# Mutations in an antibody Fv against an HTH cro/C1-type domain

The target was a bacterial HTH cro/C1-type domain-containing protein.

Target sequence: MGFTYSKLWKKLIDEGMSKTDLREKIKISPSTLAKMSKNQYVSMEILEKICIEFNCDISEILEFKNNENI

Starting Fv, numbered sequentially along each chain: VH: QVQLVQSGAEVKKPGSSVKVSCKASGYTFTQYDIHWVRQAPGQGLEWMGEIYTNNGYTDYNQRFKGRVTITADESTSTAYMELSSLRSEDTAVYYCARVDAGETTALDIWGQGTLVTVSS VL: DIVMTQTPLSLSVTPGQPASISCRSSQSLLSFDGNTDLHWYLQKPGQSPQLLIYEVSNRFSGVPDRFSGSGSGTDFTLKISRVEAEDVGVYYCMQMADYPFTFGQGTKLEIK

Folding the sequences together gives this model.
């Protein structure tokens, strides 16, 4: 319960991109991709690079979910 | 305390399939990914694939050409690896191992291994 | 596939003497996010592999400080400052920088 990258995954689907396509496009490691899949923290630098690649705001990548999500 | 316990040894005929189980205990199953690695007799280690235990996402070594299917059952904390169209060169010890993406990023705890023998 | 090449493939060491194992990758293991996912494992006779060193140089919990790792880019080294009888087995390096993940061929360490 906390930060989630669910909006990022939805954005990839809408653009026809896989998680592997994301990894190759911004050159993140498999270990960083695994962290994001577990809604774990990644550096602000990674988040910035995603925003640049998608030309979007951080609010389109991250969402804070409080205790209410299953 | 933390452990991965695998199903027992199997003897299979060429062309059949095998499904090896890997039961996790002592930790929260969905916080660690499961990988499968095999070792032919007298040979080195070969990565087969992985599963993200929290969402079912998989990635496979293309060397197996779709013969490998990895699954996980969160309710039983158990991962499975199924290898189909078995050949004699698939005779090996099959290991499951977990990865902590948040800390080591490495295969930190391994199962005891499951010997699969493929012979006619 | 990233090819991991270990040298030597076999090593015979007098107890108390140092040992050094080299691992070279066919391409750089340094990712943009600063990770170098190069790990070292020991497989003792009749056992499953066990993690020794993760991310080049970090000792896993319970691993003696006589084990150390170093390197960068494509060239990595595992050192044992003073070999003991319990260090016998096969040492593997592994990259987890790109799919498929790959191991070196292994280095068998024996006591002389």
């Amino acid at each position: 319960m906390g930060f989630t990258y669910s909006k990022l995954w939805k954005k990839l689907i809408d653009e026809g991109m896989s998680k592997t396509d994301l990894r190759e496009k911004i050159k993140i490691s498999p270990s960083t991709l695994a962290k994001m899949s577990k809604n774990q923290y990644v550096s602000m630098e990674i988040l910035e690079k995603i925003c640049i690649e998608f030309n979007c705001d951080i609010s389109e990548i991250l969402e804070f979910k409080n205790n209410e999500n299953i | 305390q933390v452990q991965l316990v695998q199903s027992g040894a199997e003897v299979k005929k060429p062309g059949s399939s095998v499904k090896v189980s890997c039961k996790a205990s002592g930790y929260t199953f969905t916080q660690y990914d499961i990988h499968w690695v095999r070792q032919a007799p007298g040979q080195g280690l070969e990565w087969m694939g992985e599963i993200y235990t929290n969402n079912g996402y998989t990635d496979y070594n293309q060397r197996f050409k779709g013969r490998v299917t990895i699954t996980a059952d969160e309710s039983t904390s158990t991962a499975y690896m199924e290898l189909s169209s078995l050949r004699s060169e698939d005779t090996a010890v099959y290991y499951c191992a977990r990865v902590d993406a948040g800390e080591t990023t490495a295969l930190d705890i391994w199962g005891q291994g499951t010997l699969v023998t493929v012979s006619s | 596939d990233i090819v991991m090449t270990q040298t030597p493939l076999s090593l015979s060491v007098t107890p108390g003497q140092p040992a050094s194992i080299s691992c070279r990758s066919s391409q750089s293991l340094l990712s943009f996010d600063g990770n170098t996912d190069l790990h070292w494992y020991l497989q003792k006779p009749g056992q499953s592999p066990q993690l020794l060193i993760y991310e080049v140089s970090n000792r896993f919990s319970g691993v003696p400080d006589r084990f150390s790792g170093s390197g960068s880019g494509t060239d990595f080294t595992l050192k044992i400052s003073r070999v003991e009888a319990e260090d016998v087995g096969v040492y593997y390096c592994m990259q987890m920088a790109d799919y498929p993940f790959t191991f070196g061929q292994g280095t068998k360490l024996e006591i002389k």

Every structure and binding outcome described here was predicted by computation, and none was measured.

## CDR-H1 and the CDR3 loops

VH Q31Y, in CDR-H1, was predicted to be neutral relative to the starting design, which served as the template. VH Gln31 had only grazed target Lys38, and the tyrosine did no more. The larger aromatic side chain apparently found no extra surface to cover, and the mutation was not kept.

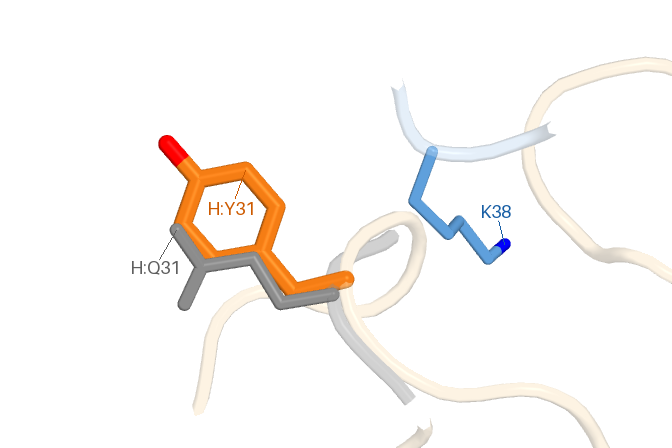
VH Q31Y beside target Lys38, with the old side chain in gray, the new one in orange and the target in blue. Only one of the repeated predictions is pictured each time, with dashes for its possible hydrogen bonds; the discussion ignores those that don't recur across predictions.

The double mutant VH G102Q with VL F101Y was a poorer predicted binder. In the template, the backbone of VH Gly102 in CDR-H3 hydrogen-bonded to target Gln40, while VL Phe101 in CDR-L3 lay against target Pro30. The mutant could not be placed reliably on the target, so its contacts were unknown. Either a side chain in place of glycine or a hydroxyl at a nonpolar contact could have been responsible.

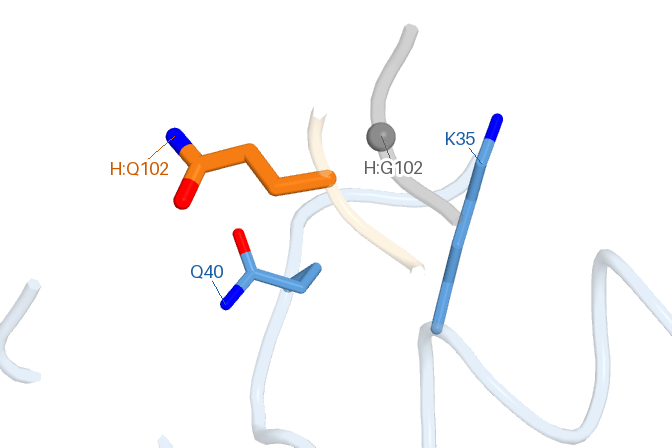
VH G102Q with target Lys35 and Gln40.

For VH G102Y alone, the predicted effect was negative. Again there was no dependable model in which to follow the backbone bond to target Gln40. Glycine takes little room and permits backbone angles that other residues disfavor, so a need for either property would fit both mutants at this position. The template kept VH Gly102.

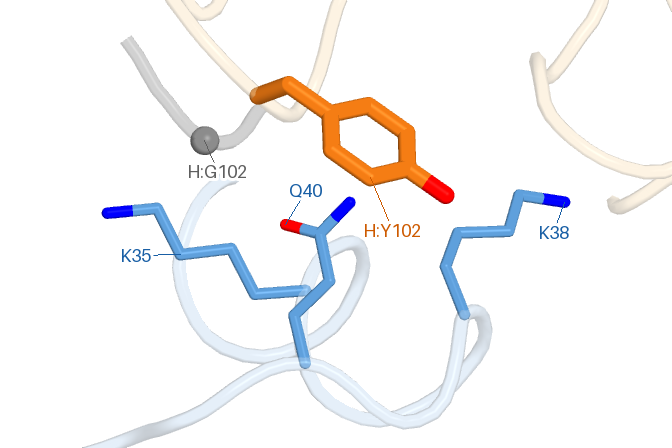
VH G102Y with target Lys35, Lys38 and Gln40.

## CDR-L1, with CDR-L3 and CDR-H2

VL D33E, in CDR-L1, was predicted to be beneficial and became the template. VL Asp33 had hydrogen-bonded to the backbone of target Ser29 and to the side chains of target Ser29 and Thr32, while resting against target Ile46. Glutamate made the same contacts, so these did not explain the gain. Its additional methylene may have let the carboxylate reach the same partners with less strain.

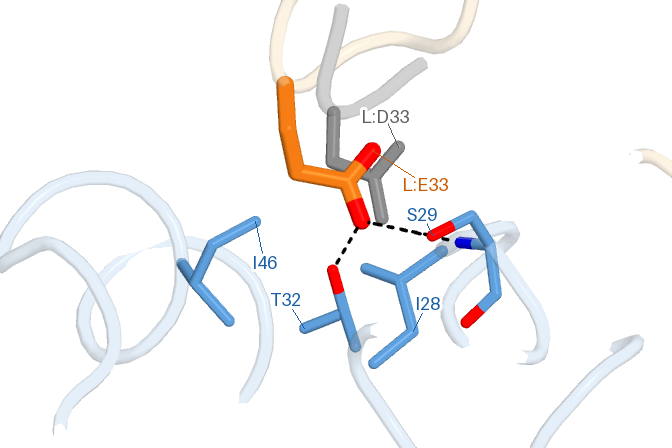
VL D33E among target Ile28, Ser29, Thr32 and Ile46.

Combining VL F32P with VL Y99H gave a poorer predicted binder. The ring of VL Phe32 had covered target Glu45, Ile46 and Lys49 along a helix, whereas proline touched target Lys27 instead. In CDR-L3, VL Tyr99 had packed against target Arg23 and Pro30, and histidine replaced that packing with a hydrogen bond to the arginine. Lost aromatic packing was a plausible cause, although the cost could not be assigned to either mutation. Neither was retained.

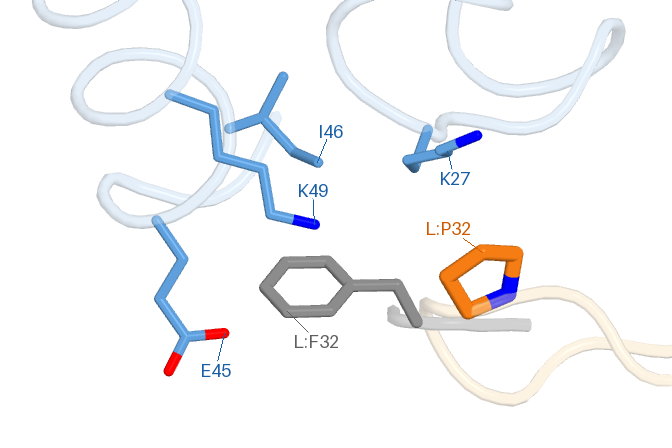
VL F32P with target Lys27, Glu45, Ile46 and Lys49.

VL E33H was predicted to be strongly deleterious. Where glutamate had bonded to target Ser29 and Thr32, the histidine mutant yielded no trustworthy binding arrangement. A carboxylate can accept hydrogen bonds from neighboring hydroxyls and backbone amides at once, and a bulkier, mostly uncharged imidazole probably could not reproduce that geometry.

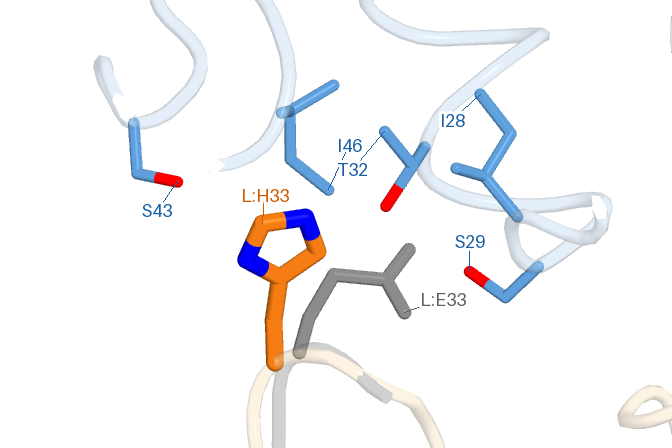
VL E33H laid onto the template's pose, near target Ser29, Thr32, Ser43 and Ile46.

The predicted effect of VH Y52H together with VL E33D was negative. In CDR-H2, VH Tyr52 had contacted target Lys19, Ala34 and Ser37 and hydrogen-bonded to the backbone of that alanine. Histidine kept only the packing on target Ala34, although the backbone of VH Thr30 gained a bond to target Lys38. VL Asp33 held the same partners as glutamate. Since it undid the earlier beneficial mutation, it probably contributed to the decline, but this mutant alone could not separate the two changes.

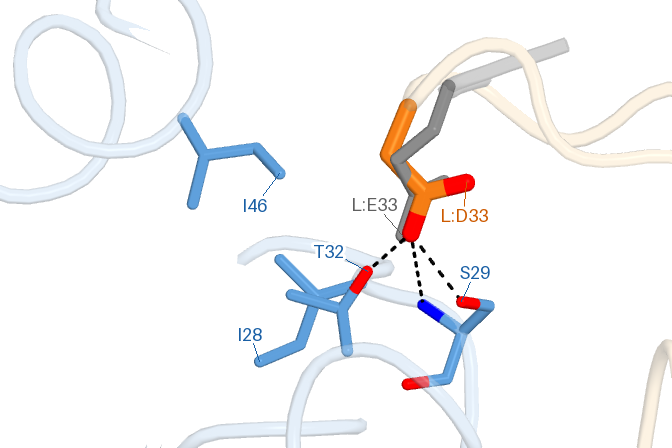
VL E33D among target Ile28, Ser29, Thr32 and Ile46.

With VL E33N, the Fv was a far poorer predicted binder. No reliable complex emerged to compare with the glutamate's bonds to target Ser29 and Thr32. Asparagine is close in size to aspartate, which had supported those bonds, but it carries no charge and swaps an acceptor oxygen for a donor group. Together with the histidine result, this suggested that the site favored a carboxylate. VL Glu33 stayed in the template.

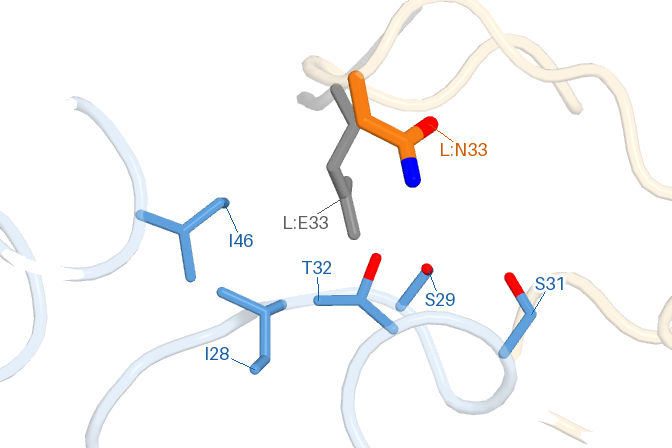
VL E33N laid onto the template's pose, near target Ser29, Ser31, Thr32 and Ile46.

## CDR-H2 near target Ala34, Ser37 and Lys38

On its own, VH Y52H was predicted to be neutral and was not adopted. Histidine gave up the tyrosine's contact with target Lys19 and its bond to the target Ala34 backbone, but packed against target Leu33, Ala34 and Ser37 and hydrogen-bonded to the serine. Nearby, the VH Thr30 backbone bonded to target Lys38, VH Asn55 bonded to target Ser37, and VH Tyr57 reached target Leu33. These gains may have offset the losses. The result also pointed to VL E33D as the likelier liability in the earlier pair.

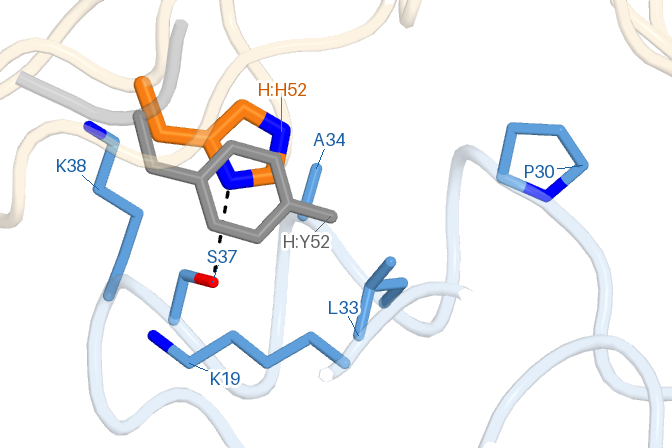
VH Y52H with target Lys19, Leu33, Ala34, Ser37 and Lys38.

At the next position, VH T53W had a strongly negative predicted effect. VH Thr53 had made only marginal contact with target Lys38, yet the tryptophan mutant could not be positioned with confidence. The indole may have crowded or reshaped CDR-H2, where the adjacent VH Asn54 bonded to target Ser37 and Lys38 in the starting model. Having little contact with the target did not make a position free to change.

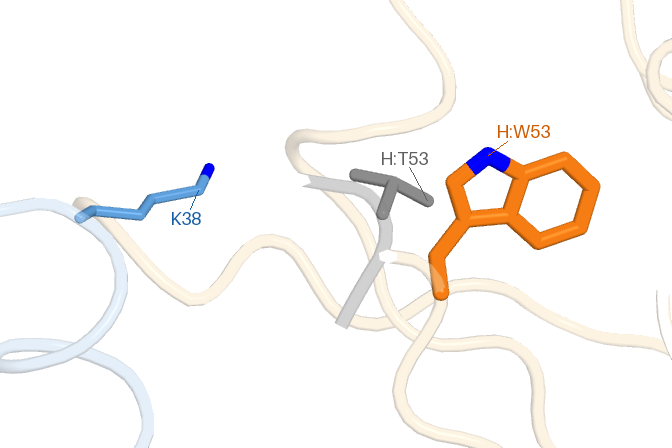
VH T53W beside target Lys38.

## CDR-H3 near target Pro30 and Ser31

VH T105Y produced a better predicted binder and was carried forward alongside VL Glu33. Threonine had touched target Ser31, and tyrosine extended that contact to target Pro30, while VH Ala101 lost its packing against target Lys35. Aromatic rings often sit well against proline, so broader coverage of the start of this target helix probably outweighed the loss.

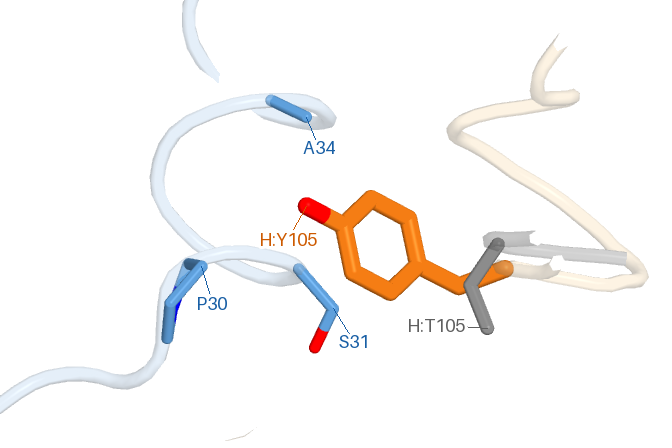
VH T105Y with target Pro30, Ser31 and Ala34.

Made on this new template, VH Y105I was predicted to be highly deleterious. Isoleucine retained the contact with target Ser31 but no longer reached target Pro30. Like threonine, it is branched close to the backbone and shorter than tyrosine. The position therefore seemed to reward reach and a flat ring more than hydrophobicity alone, though the lost contact did not clearly account for so large a drop.

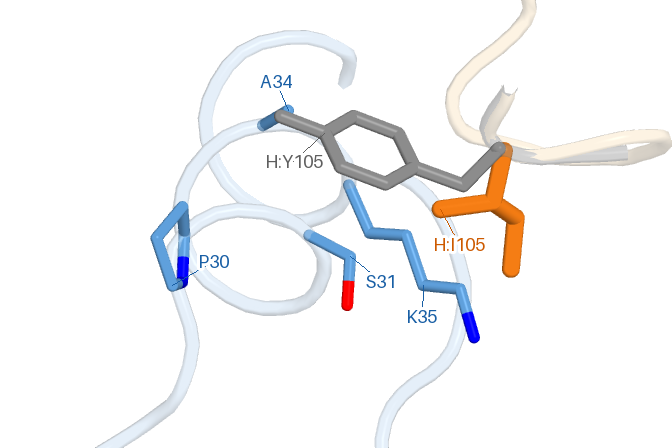
VH Y105I with target Pro30, Ser31, Ala34 and Lys35.

## The CDR1 loops near target Lys38 and Ser31

VH T30W left predicted binding about the same. In the template, VH Thr30 hydrogen-bonded to target Lys38 through its backbone, and tryptophan preserved that bond. A main-chain contact can be indifferent to the side chain, which probably explained why so large a residue was tolerated here. Threonine was retained.

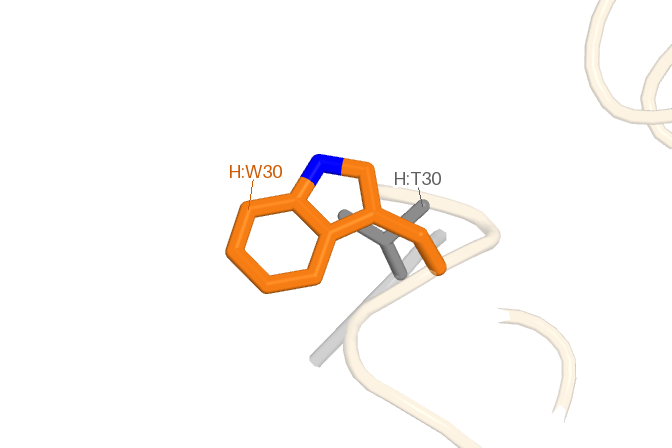
VH T30W, with no target residue close enough to be drawn.

The predicted effect of VL D37Q, in CDR-L1, was neutral. Aspartate had hydrogen-bonded to target Ser31, whereas glutamine simply rested against it. Unlike the carboxylate at VL position 33, this one appeared dispensable, or else the new packing compensated for it. The template was unchanged.

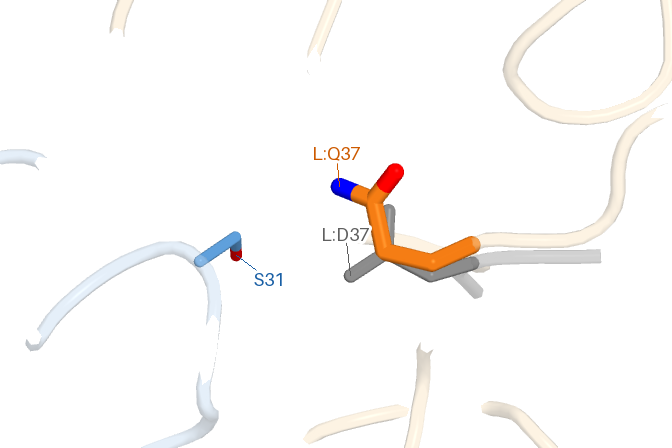
VL D37Q beside target Ser31.

## CDR-H2 and CDR-H3 along the target helices

VH Y52F was predicted to be neutral, and tyrosine stayed. In the current template, VH Tyr52 lay against target Ala34 and Ser37 without a hydrogen bond. Phenylalanine kept that packing and also touched target Leu33. Because histidine had been tolerated too, the ring seemed to matter more than the hydroxyl.

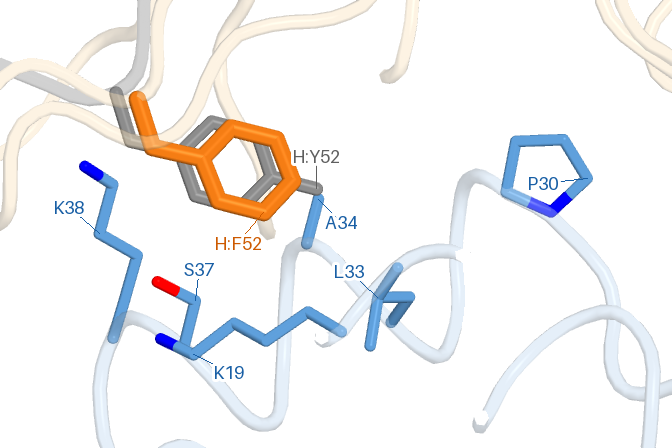
VH Y52F with target Lys19, Leu33, Ala34 and Ser37.

Pairing VH Y52I with VH Y105W was predicted to be deleterious. VH Ile52 kept contact with target Ser37 but lost target Ala34. VH Trp105 covered target Pro30 and Ser31 and extended to Ala34, while the bond from VL Asp37 to target Ser31 disappeared. Removing the ring at VH position 52 or crowding the helix with an indole could each have been costly, but neither mutation was tested alone. The lost bond was a weaker explanation, since VL D37Q had given it up without penalty.

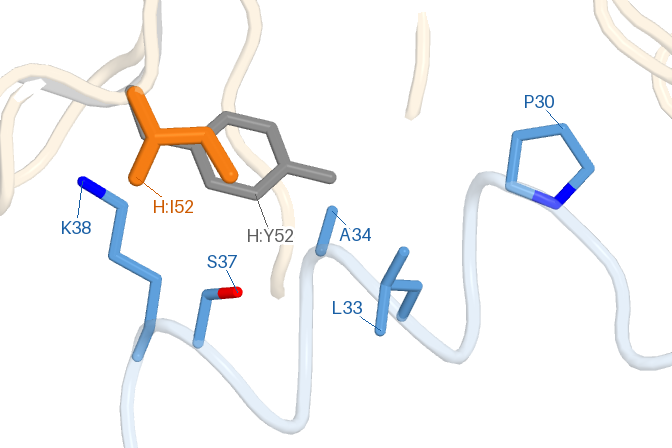
VH Y52I with target Pro30, Leu33, Ala34, Ser37 and Lys38.

VH N55D with VH D59Y, both in CDR-H2, had a positive predicted effect, and both entered the template. VH Asn55 had only brushed target Lys19 and Ser37, whereas aspartate formed a salt bridge with the lysine. VH Tyr59 packed against target Thr20, replacing the hydrogen bond made by aspartate. VH Tyr52 and VH Tyr57 also gained contact with target Leu33. In effect, the pair moved a negative charge next to a target lysine and added an aromatic surface, and either or both could have produced the gain.

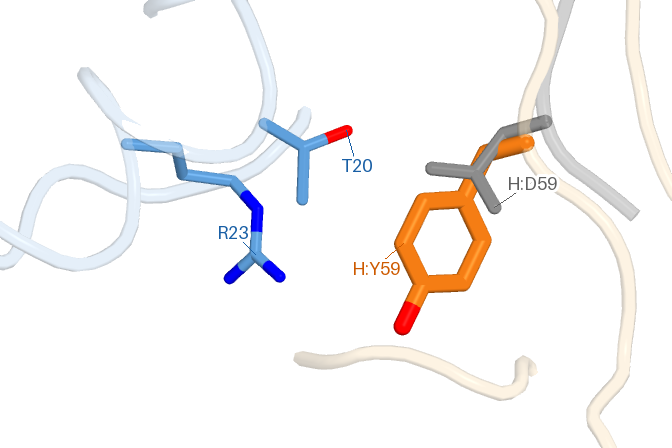
VH D59Y with target Thr20 and Arg23.

## The whole interface

The best design carried VL D33E, VH T105Y, VH N55D and VH D59Y. It was a far better predicted binder than the start, and its interface was modelled with confidence.

Final Fv: VH: QVQLVQSGAEVKKPGSSVKVSCKASGYTFTQYDIHWVRQAPGQGLEWMGEIYTNDGYTYYNQRFKGRVTITADESTSTAYMELSSLRSEDTAVYYCARVDAGETYALDIWGQGTLVTVSS VL: DIVMTQTPLSLSVTPGQPASISCRSSQSLLSFEGNTDLHWYLQKPGQSPQLLIYEVSNRFSGVPDRFSGSGSGTDFTLKISRVEAEDVGVYYCMQMADYPFTFGQGTKLEIK

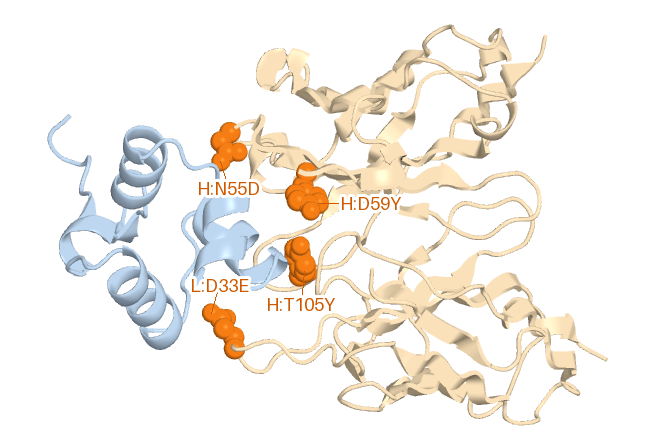
The final complex, with the target in pale blue, the binder in pale orange and the side chains that differ from the start as orange spheres.

Some contacts varied between models. In the final one, VL Glu33 packed against target Ile46 without its earlier hydrogen bonds, VH Tyr105 touched only target Ser31, and VH Gly102 no longer bonded to target Gln40. The residue preferences at these positions were therefore better supported than the contacts proposed to explain them.

The predictions favored a carboxylate at VL position 33, with glutamate ahead of aspartate, and tyrosine at VH position 105 beside target Ser31. At VH position 52, facing target Ala34 and Ser37, tyrosine, phenylalanine and histidine served about equally. VH Asp55 and VH Tyr59 were favored as a pair opposite target Lys19 and Thr20.

The rest of the modelled interface also relied largely on acids facing basic residues and rings lying against helices. VH Asp33 and VL Asp98 formed salt bridges with target Lys38 and Arg23, respectively, and VH Asn54 and VH Tyr57 supplied hydrogen bonds and packing, although none of these was mutated. VL Phe32 covered the helix around target Ile46, while VL Tyr99 and VL Phe101 met target Pro30.

The predictions argued most strongly against histidine or asparagine at VL position 33, tryptophan at VH position 53 and isoleucine at VH position 105. They also disfavored replacing VH Gly102 with a large residue, combining VL F32P with VL Y99H, and combining VH Y52I with VH Y105W. Extra bulk at VH positions 30 and 31 brought no predicted benefit, so an added ring appeared worthwhile only where it had both room and a target surface to lie against.